A tyrosine on a helix of the pyruvoyl-dependent arginine decarboxylase AaxB marks the target site, which runs along that helix to acidic loops at either end. The binder is a 92-residue helical miniprotein. All structures and binding effects described here are predicted by computation, and none has been measured.

Target sequence: MANPLSGKPEKFFMAAGAAEGPTELNAFDNALLKAGIGNYNLLKVSSIIPPDSRKVDSVDLPAGSLLPIAYGSVCSSEPGRLISAAVAVGLPVNRGCVGIIAEIAGEFDEDYARQRARFMAEQALIARGCEIKEILVISSSIEVVGPSCAFAGVAVW

Starting binder: NDEDDEEEYEEMQAVLAEADEFADELEGSEEFLEFLRENPGSREGQAAASNYRWLRFVVDHGKRKGRRARLSREERAEFRSAFRSLVRAAAQ

Here is the predicted structure of the unmutated complex.
Amino acid sequence: MANPLSGKPEKFFMAAGAAEGPTELNAFDNALLKAGIGNYNLLKVSSIIPPDSRKVDSVDLPAGSLLPIAYGSVCSSEPGRLISAAVAVGLPVNRGCVGIIAEIAGEFDEDYARQRARFMAEQALIARGCEIKEILVISSSIEVVGPSCAFAGVAVW
Amino acid sequence: NDEDDEEEYEEMQAVLAEADEFADELEGSEEFLEFLRENPGSREGQAAASNYRWLRFVVDHGKRKGRRARLSREERAEFRSAFRSLVRAAAQ
């Protein structure tokens, strides 16, 4: 685990959070804290969970570690806007198939974000010829008053 | 502007109505329903089921949003995209 880029990830953690802050950057940082990953340097990856990876309930890396993560985020300071982020994990029946991460974020309601992410994960498994076992979804949403962010992602390590 | 908003609303309603009618046709098609039952794990069966579930959600969600400006520009664009995708899949 000292170098997450040198080995095949074995675990994944689904994280979501939405928050306000005095600036959009502070709101983003606050959203990461609510999501349980605020003390890591995020290294964005695209969409793949290695076969047979396990879902875990927290990140067990030292503070300041690089954390590989596929995520969507959206920030806004315009009062009255509704922003949402969602991520879906598609888990295949076939042991040789990869798991899929699909993310979306933008100005739409949370239910839309969740269903869109689910659809995207389904289609990605189907495109690979993999039978869908399960789709897991996590999301966040916030109505903007002051600077705000919504975040959703899947960390792998 | 109000004229662009009214045009966009009317276009969206036409898309939703067409999608609703198409979804109803699929639901009433014994051939389609039998295809889904016979092909639950295949690529083609899963694609048909996934596209149908998304189409039905898009239609129902659009109806709940109605005429009010609760649909964002992004949501409207996604609805149009979902319909085109399902039409393409159905042509297979």
């Amino acid at each position: 685990m000292a170098n997450p880029l040198s080995g095949k990830p074995e675990k994944f953690f689904m994280a979501a959070g939405a928050a306000e802050g005095p600036t959009e950057l502070n709101a983003f940082d606050n959203a990461l804290l609510k999501a349980g990953i605020g003390n890591y340097n995020l290294l964005k990856v695209s969409s793949i969970i290695p076969p047979d990876s396990r879902k875990v309930d927290s990140v067990d890396l030292p503070a300041g570690s690089l954390l590989p993560i596929a995520y969507g985020s959206v920030c806004s300071s315009e009062p009255g806007r509704l922003i949402s982020a969602a991520v879906a994990v598609g888990l295949p029946v076939n042991r040789g198939c990869v798991g899929i991460i699909a993310e979306i974020a933008g100005e739409f309601d949370e239910d839309y974000a969740r269903q869109r992410a689910r659809f995207m994960a389904e289609q990605a498994l189907i495109a690979r010829g993999c039978e869908i076992k399960e789709i897991l979804v996590i999301s966040s949403s916030i109505e903007v008053v002051g600077p705000s962010c919504a975040f959703a992602g899947v960390a792998v390590w | 502007n109000d004229e662009d908003d009214e045009e966009e609303y009317e276009e969206m309603q036409a898309v939703l109505a067409e999608a609703d009618e198409f979804a109803d046709e699929l639901e009433g098609s014994e051939e389609f329903l039998e295809f889904l039952r016979e092909n639950p794990g295949s690529r083609e069966g899963q694609a048909a089921a996934s596209n149908y579930r998304w189409l039905r959600f898009v239609v129902d969600h659009g109806k709940r949003k109605g005429r009010r400006a609760r649909l964002s520009r992004e949501e409207r664009a996604e609805f149009r995209s979902a319909f085109r995708s399902l039409v393409r899949a159905a042509a297979q």

The binder's third helix lies along the site, with its fourth alongside. Each round mutates the current lead, initially the starting binder, and is compared with it.

Round 1 changes arginine 43 to lysine in the third helix, where the arginine grazes target Ile126 and Ala127. The score is essentially unchanged, and the lead stays. Lysine rests against Ile126, suggesting that either long, basic side chain suits this edge.

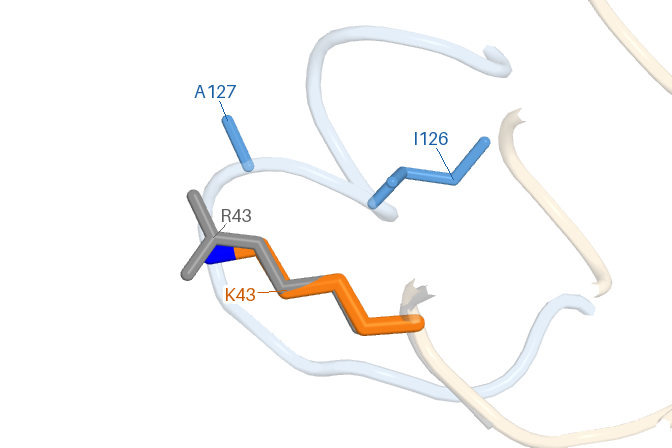
Arginine 43 to lysine near Ile126 and Ala127, with the old side chain gray, the new one orange and target residues blue. Only one of the repeated predictions is pictured each time, with dashes for its possible hydrogen bonds; the text goes by what most predictions agree on, which may be fewer bonds.

Round 2 mutates phenylalanine 57 to leucine, replacing a third-helix ring that lies against target Asp111, Tyr112 and Gln115. The variant is far inferior by the score and is dropped. Leucine keeps Tyr112 and Gln115 but misses Asp111, and binder Arg64 shifts its salt bridge from Asp111 to Asp109. The broad, flat ring probably covers this patch better.

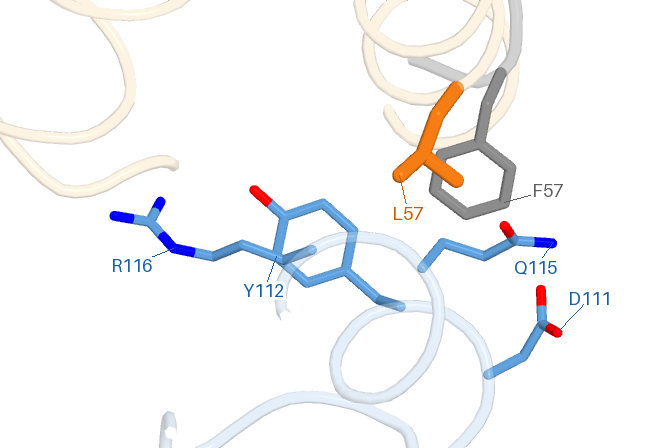
Phenylalanine 57 to leucine beside target Asp111, Tyr112, Gln115 and Arg116.

In round 3 the mutation is phenylalanine 79 to lysine, at a fourth-helix position without stable target contact. The two designs are about level, so the lead is retained. Lysine also stays clear of the target, which may explain the indifference.

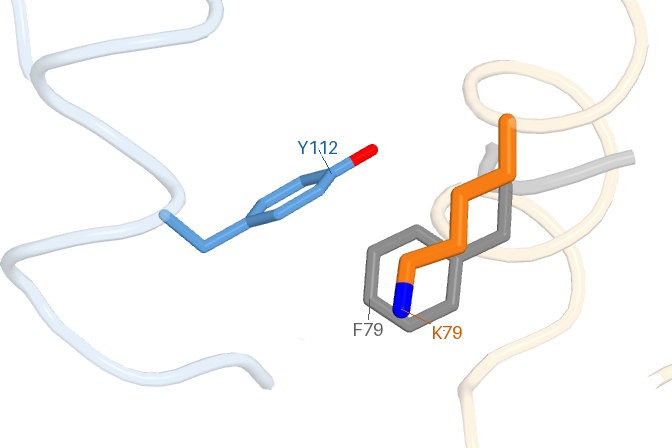
Phenylalanine 79 to lysine, shown with target Tyr112.

Round 4 takes glycine 41 to arginine in a binder loop that only brushes target Glu131. This makes no appreciable difference and is not kept. Arginine lies against Glu131 without forming a salt bridge, despite their opposite charges.

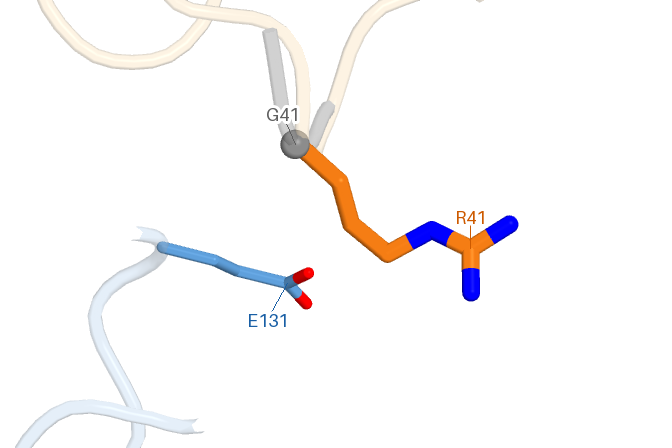
Glycine 41 to arginine near target Glu131.

Round 5 combines phenylalanine 57 to lysine with phenylalanine 79 to valine. Only the first of these rings touches the target, at Asp111, Tyr112 and Gln115. By the score the pair is inferior, and it is discarded. Lys57 forms a salt bridge with Asp111 and touches Gln115 but leaves Tyr112, while Val79 makes no steady contact. Position 57 is the likelier cause, though it is not isolated.

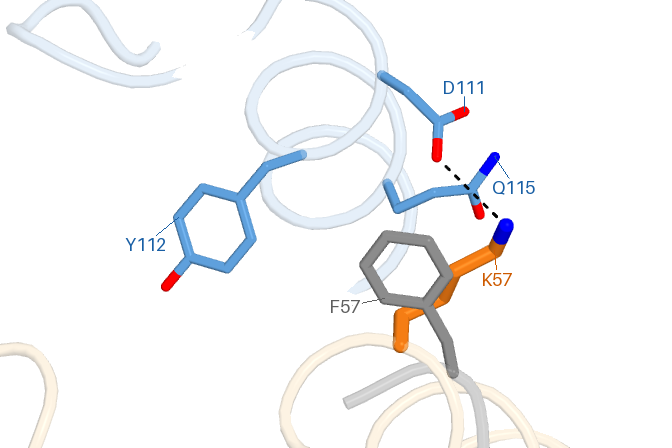
Phenylalanine 57 to lysine beside target Asp111, Tyr112 and Gln115.

Round 6 pairs phenylalanine 57 to leucine with glutamate 78 to isoleucine, removing the same ring and a fourth-helix salt bridge to target Arg116. The result is greatly inferior and is set aside. No reliable binding arrangement is predicted, so new contacts cannot be assigned. Leucine alone was already costly, leaving the isoleucine's share unknown.

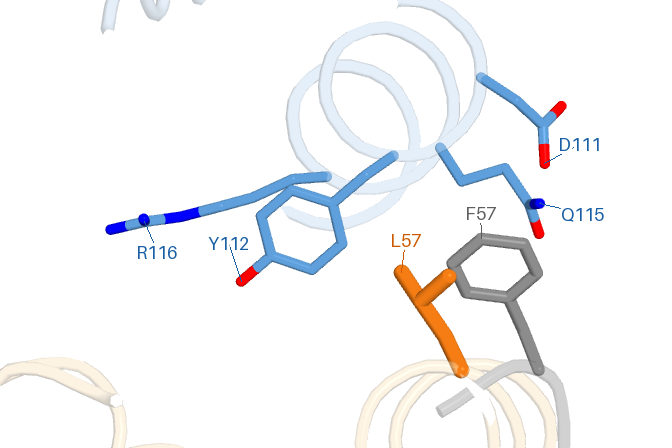
Phenylalanine 57 to leucine, shown with target Asp111, Tyr112, Gln115 and Arg116.

Round 7 changes glutamate 75 to valine, where the fourth helix leans on target Tyr112. The score rates this variant superior, and it becomes the current lead. Valine touches both Tyr112 and Arg116, binder Glu74 gains a salt bridge to Arg116, and binder His61 loses its hydrogen bond to Asp109. The benefit may come from this local rearrangement as much as from valine itself.

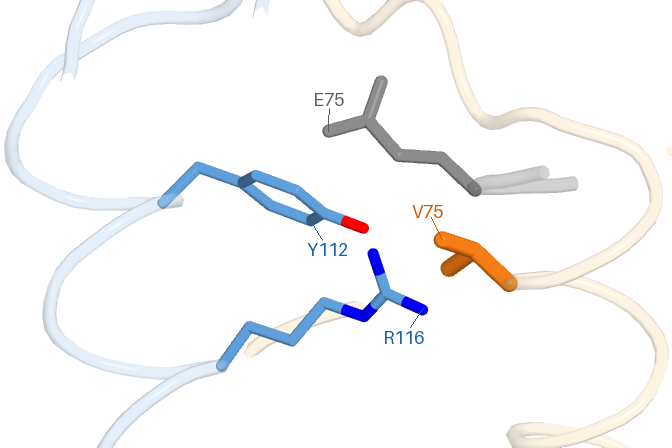
Glutamate 75 to valine near target Tyr112 and Arg116, with the old binder laid onto the new pose.

Round 8 mutates histidine 61 to arginine in the third helix, where the histidine now rests only on target Tyr112. The mutant is superior by the score and takes over as lead. Arginine keeps that contact and forms a salt bridge with Asp109, while binder Lys65 gives up its own bridge to Asp109 but still touches it. A long, positively charged side chain plausibly serves both the ring and the acid.

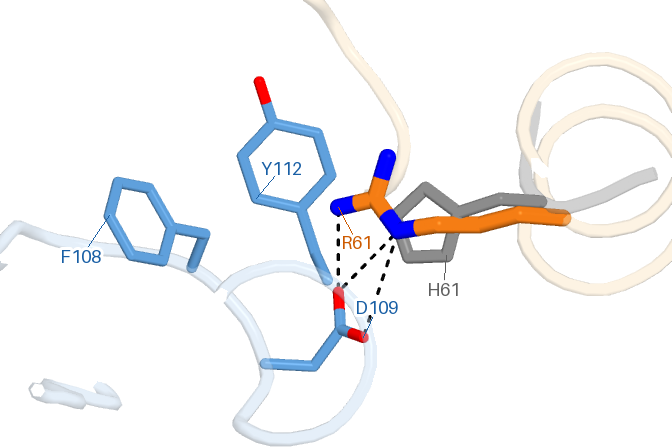
Histidine 61 to arginine beside target Phe108, Asp109 and Tyr112.

Round 9 introduces glutamine 46 to proline and leucine 71 to phenylalanine. The third-helix glutamine touches target Ile126, Glu131 and Ile132 and hydrogen bonds to the backbone of Cys130 and Ile132; the leucine, in a loop, touches Tyr112. This design is inferior by a wide margin and is rejected. Pro46 retains only Ile126, and Phe71 has no stable contact. Either loss could matter, and proline may also strain the helix.

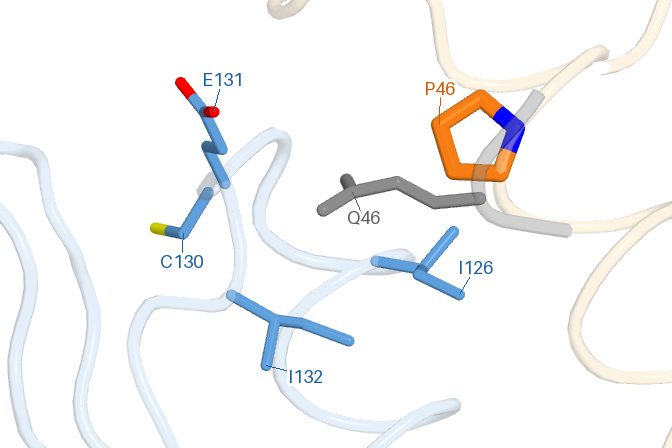
Glutamine 46 to proline near target Ile126, Cys130, Glu131 and Ile132.

Round 10 makes phenylalanine 57 to histidine and lysine 65 to glycine, replacing the ring against target Asp111, Tyr112 and Gln115 and a third-helix contact with Asp109. The score places it far below the lead, which stands. His57 reaches Asp111 and Gln115 but not Tyr112, and Gly65 makes no lasting contact. A smaller, more polar ring may be a poor substitute, although glycine could also weaken the helix.

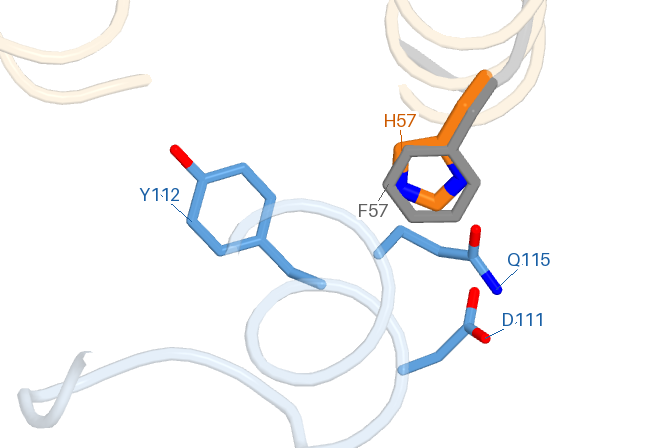
Phenylalanine 57 to histidine beside target Asp111, Tyr112 and Gln115.

Round 11 couples tryptophan 54 to phenylalanine with valine 75 to glutamate, which restores the starting residue there. The third-helix tryptophan spans target Tyr112, Gln115, Arg116 and Phe119, whereas the valine by now only skims Tyr112 and Arg116. The combination proves superior and is carried forward. Phe54 sits on just Arg116 and Phe119, while Glu75 lies against Tyr112 and Arg116 and forms a salt bridge with the latter. The smaller ring may let glutamate settle better than it did originally, but neither mutation can be credited alone.

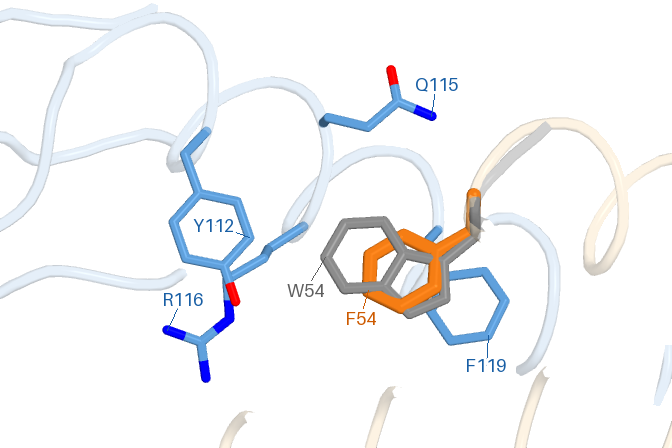
Tryptophan 54 to phenylalanine among target Tyr112, Gln115, Arg116 and Phe119.

Round 12 changes phenylalanine 54 to tyrosine and phenylalanine 57 to isoleucine. The first ring contacts target Arg116 and Phe119, the second Asp111, Tyr112 and Gln115. The variant is much inferior by the score and is not adopted. Tyr54 keeps both partners, but Ile57 misses Asp111 and binder Arg61 loses its bridge to Asp109. The resemblance to round 2 implicates position 57 without clearing the tyrosine.

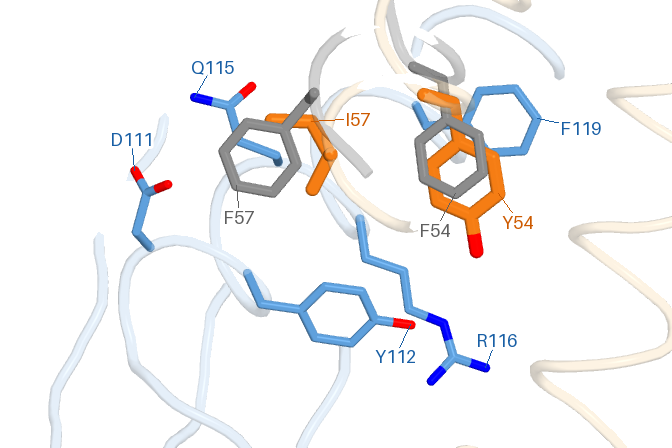
Phenylalanine 54 to tyrosine and phenylalanine 57 to isoleucine, with target Asp111, Tyr112, Gln115, Arg116 and Phe119.

Round 13 takes arginine 53 to asparagine, replacing a third-helix residue that forms a salt bridge with target Glu122. The score hardly moves, and the lead is unchanged. Asparagine merely grazes Gln115, and binder Gln46 loses its bond to Cys130, so both the bridge and that bond appear dispensable.

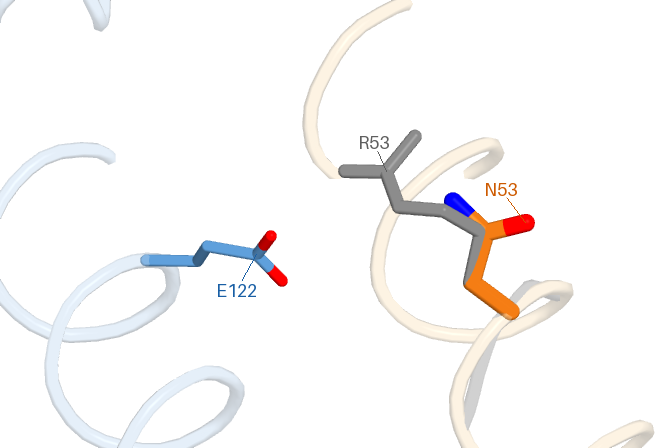
Arginine 53 to asparagine near target Glu122.

Round 14 mutates asparagine 51 to phenylalanine, at a third-helix position in faint contact with target Phe119 and Gln123. The outcome is far inferior, and the mutation is dropped. The new ring meets Phe119, but binder Gln46 loses both hydrogen bonds to the target backbone. The added bulk probably shifts the helix away from that loop.

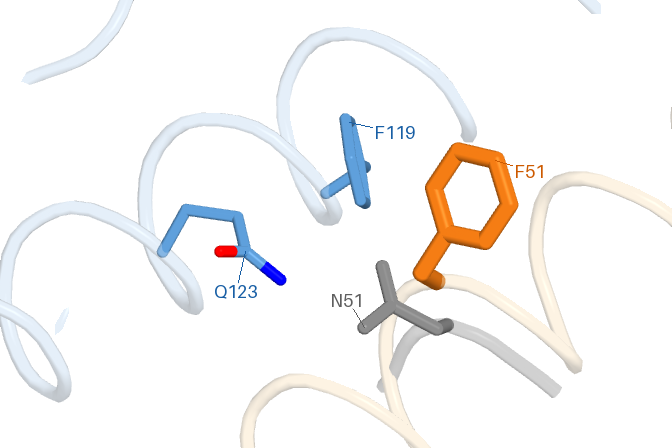
Asparagine 51 to phenylalanine beside target Phe119 and Gln123.

Round 15 changes glutamine 46 to glycine, removing the side chain that touches target Ile126, Glu131 and Ile132 and bonds to the loop backbone. By the score the mutant is inferior, and the lead holds. Glycine scarcely reaches Ile126. Like proline, it lacks an amide side chain and is unfavorable within a helix, and either could explain the decline.

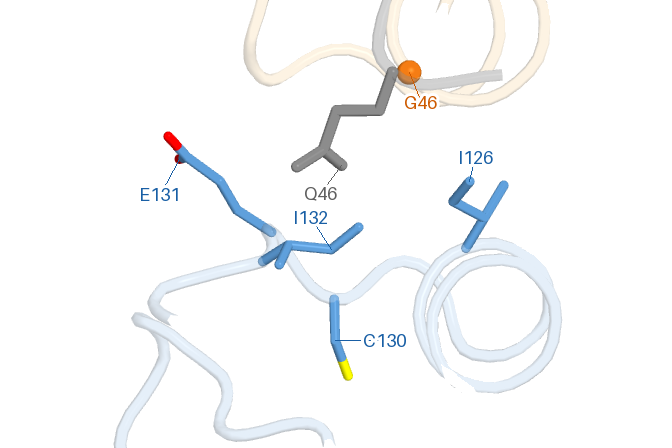
Glutamine 46 to glycine near target Ile126, Cys130, Glu131 and Ile132.

Round 16 makes serine 50 to asparagine in the third helix, where the serine hydrogen bonds to target Glu122 and Gln123. The variant is greatly inferior by the score and is discarded. Asparagine presses against Phe119 and Glu122 but makes neither bond, suggesting that the space suits a small hydroxyl group.

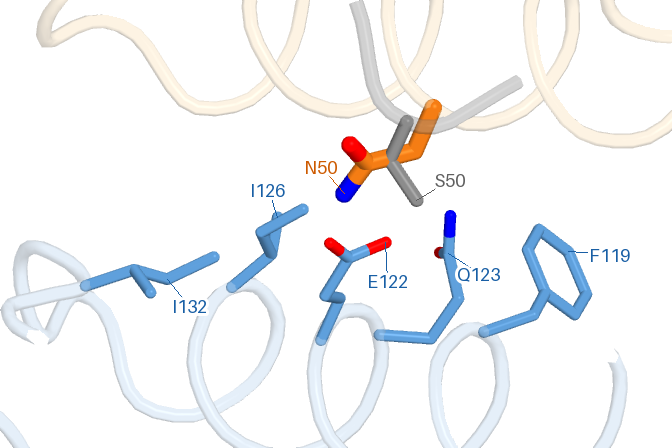
Serine 50 to asparagine among target Phe119, Glu122, Gln123, Ile126 and Ile132.

The best design is the lead from round 11, which differs from the start by tryptophan 54 to phenylalanine and histidine 61 to arginine. It is far superior to the starting binder by the score, and its interface is predicted with confidence.

Final binder: NDEDDEEEYEEMQAVLAEADEFADELEGSEEFLEFLRENPGSREGQAAASNYRFLRFVVDRGKRKGRRARLSREERAEFRSAFRSLVRAAAQ

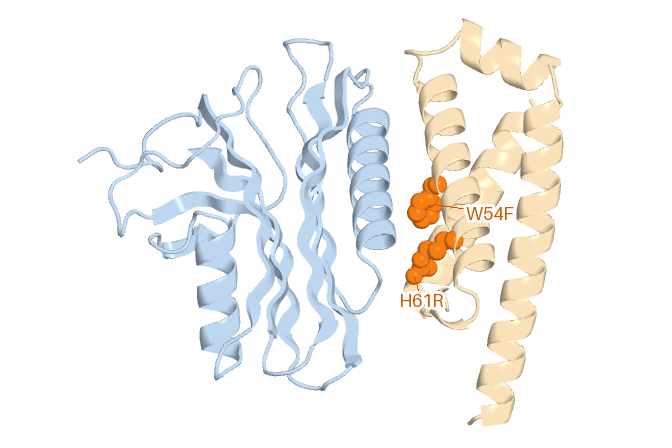
The final complex, with the target pale blue, the binder pale orange and side chains that differ from the start as orange spheres.

Against this target, the predictions favor phenylalanine at binder position 57, spanning Asp111, Tyr112 and Gln115, and arginine at 61, joining Tyr112 to Asp109. They favor phenylalanine at 54, against Arg116 and Phe119, when it accompanies glutamate at 75, which shares Arg116 with binder Glu78. Farther along, they favor a small serine at 50 for hydrogen bonds to Glu122 and Gln123, and glutamine at 46 to reach the target's loop backbone. Positions 41, 43, 53 and 79 tolerate the substitutions tried. The changes to avoid, by these predictions, are replacing the ring at 57 with an aliphatic, charged or smaller polar side chain, adding bulk at 50 or 51, and placing proline or glycine at 46.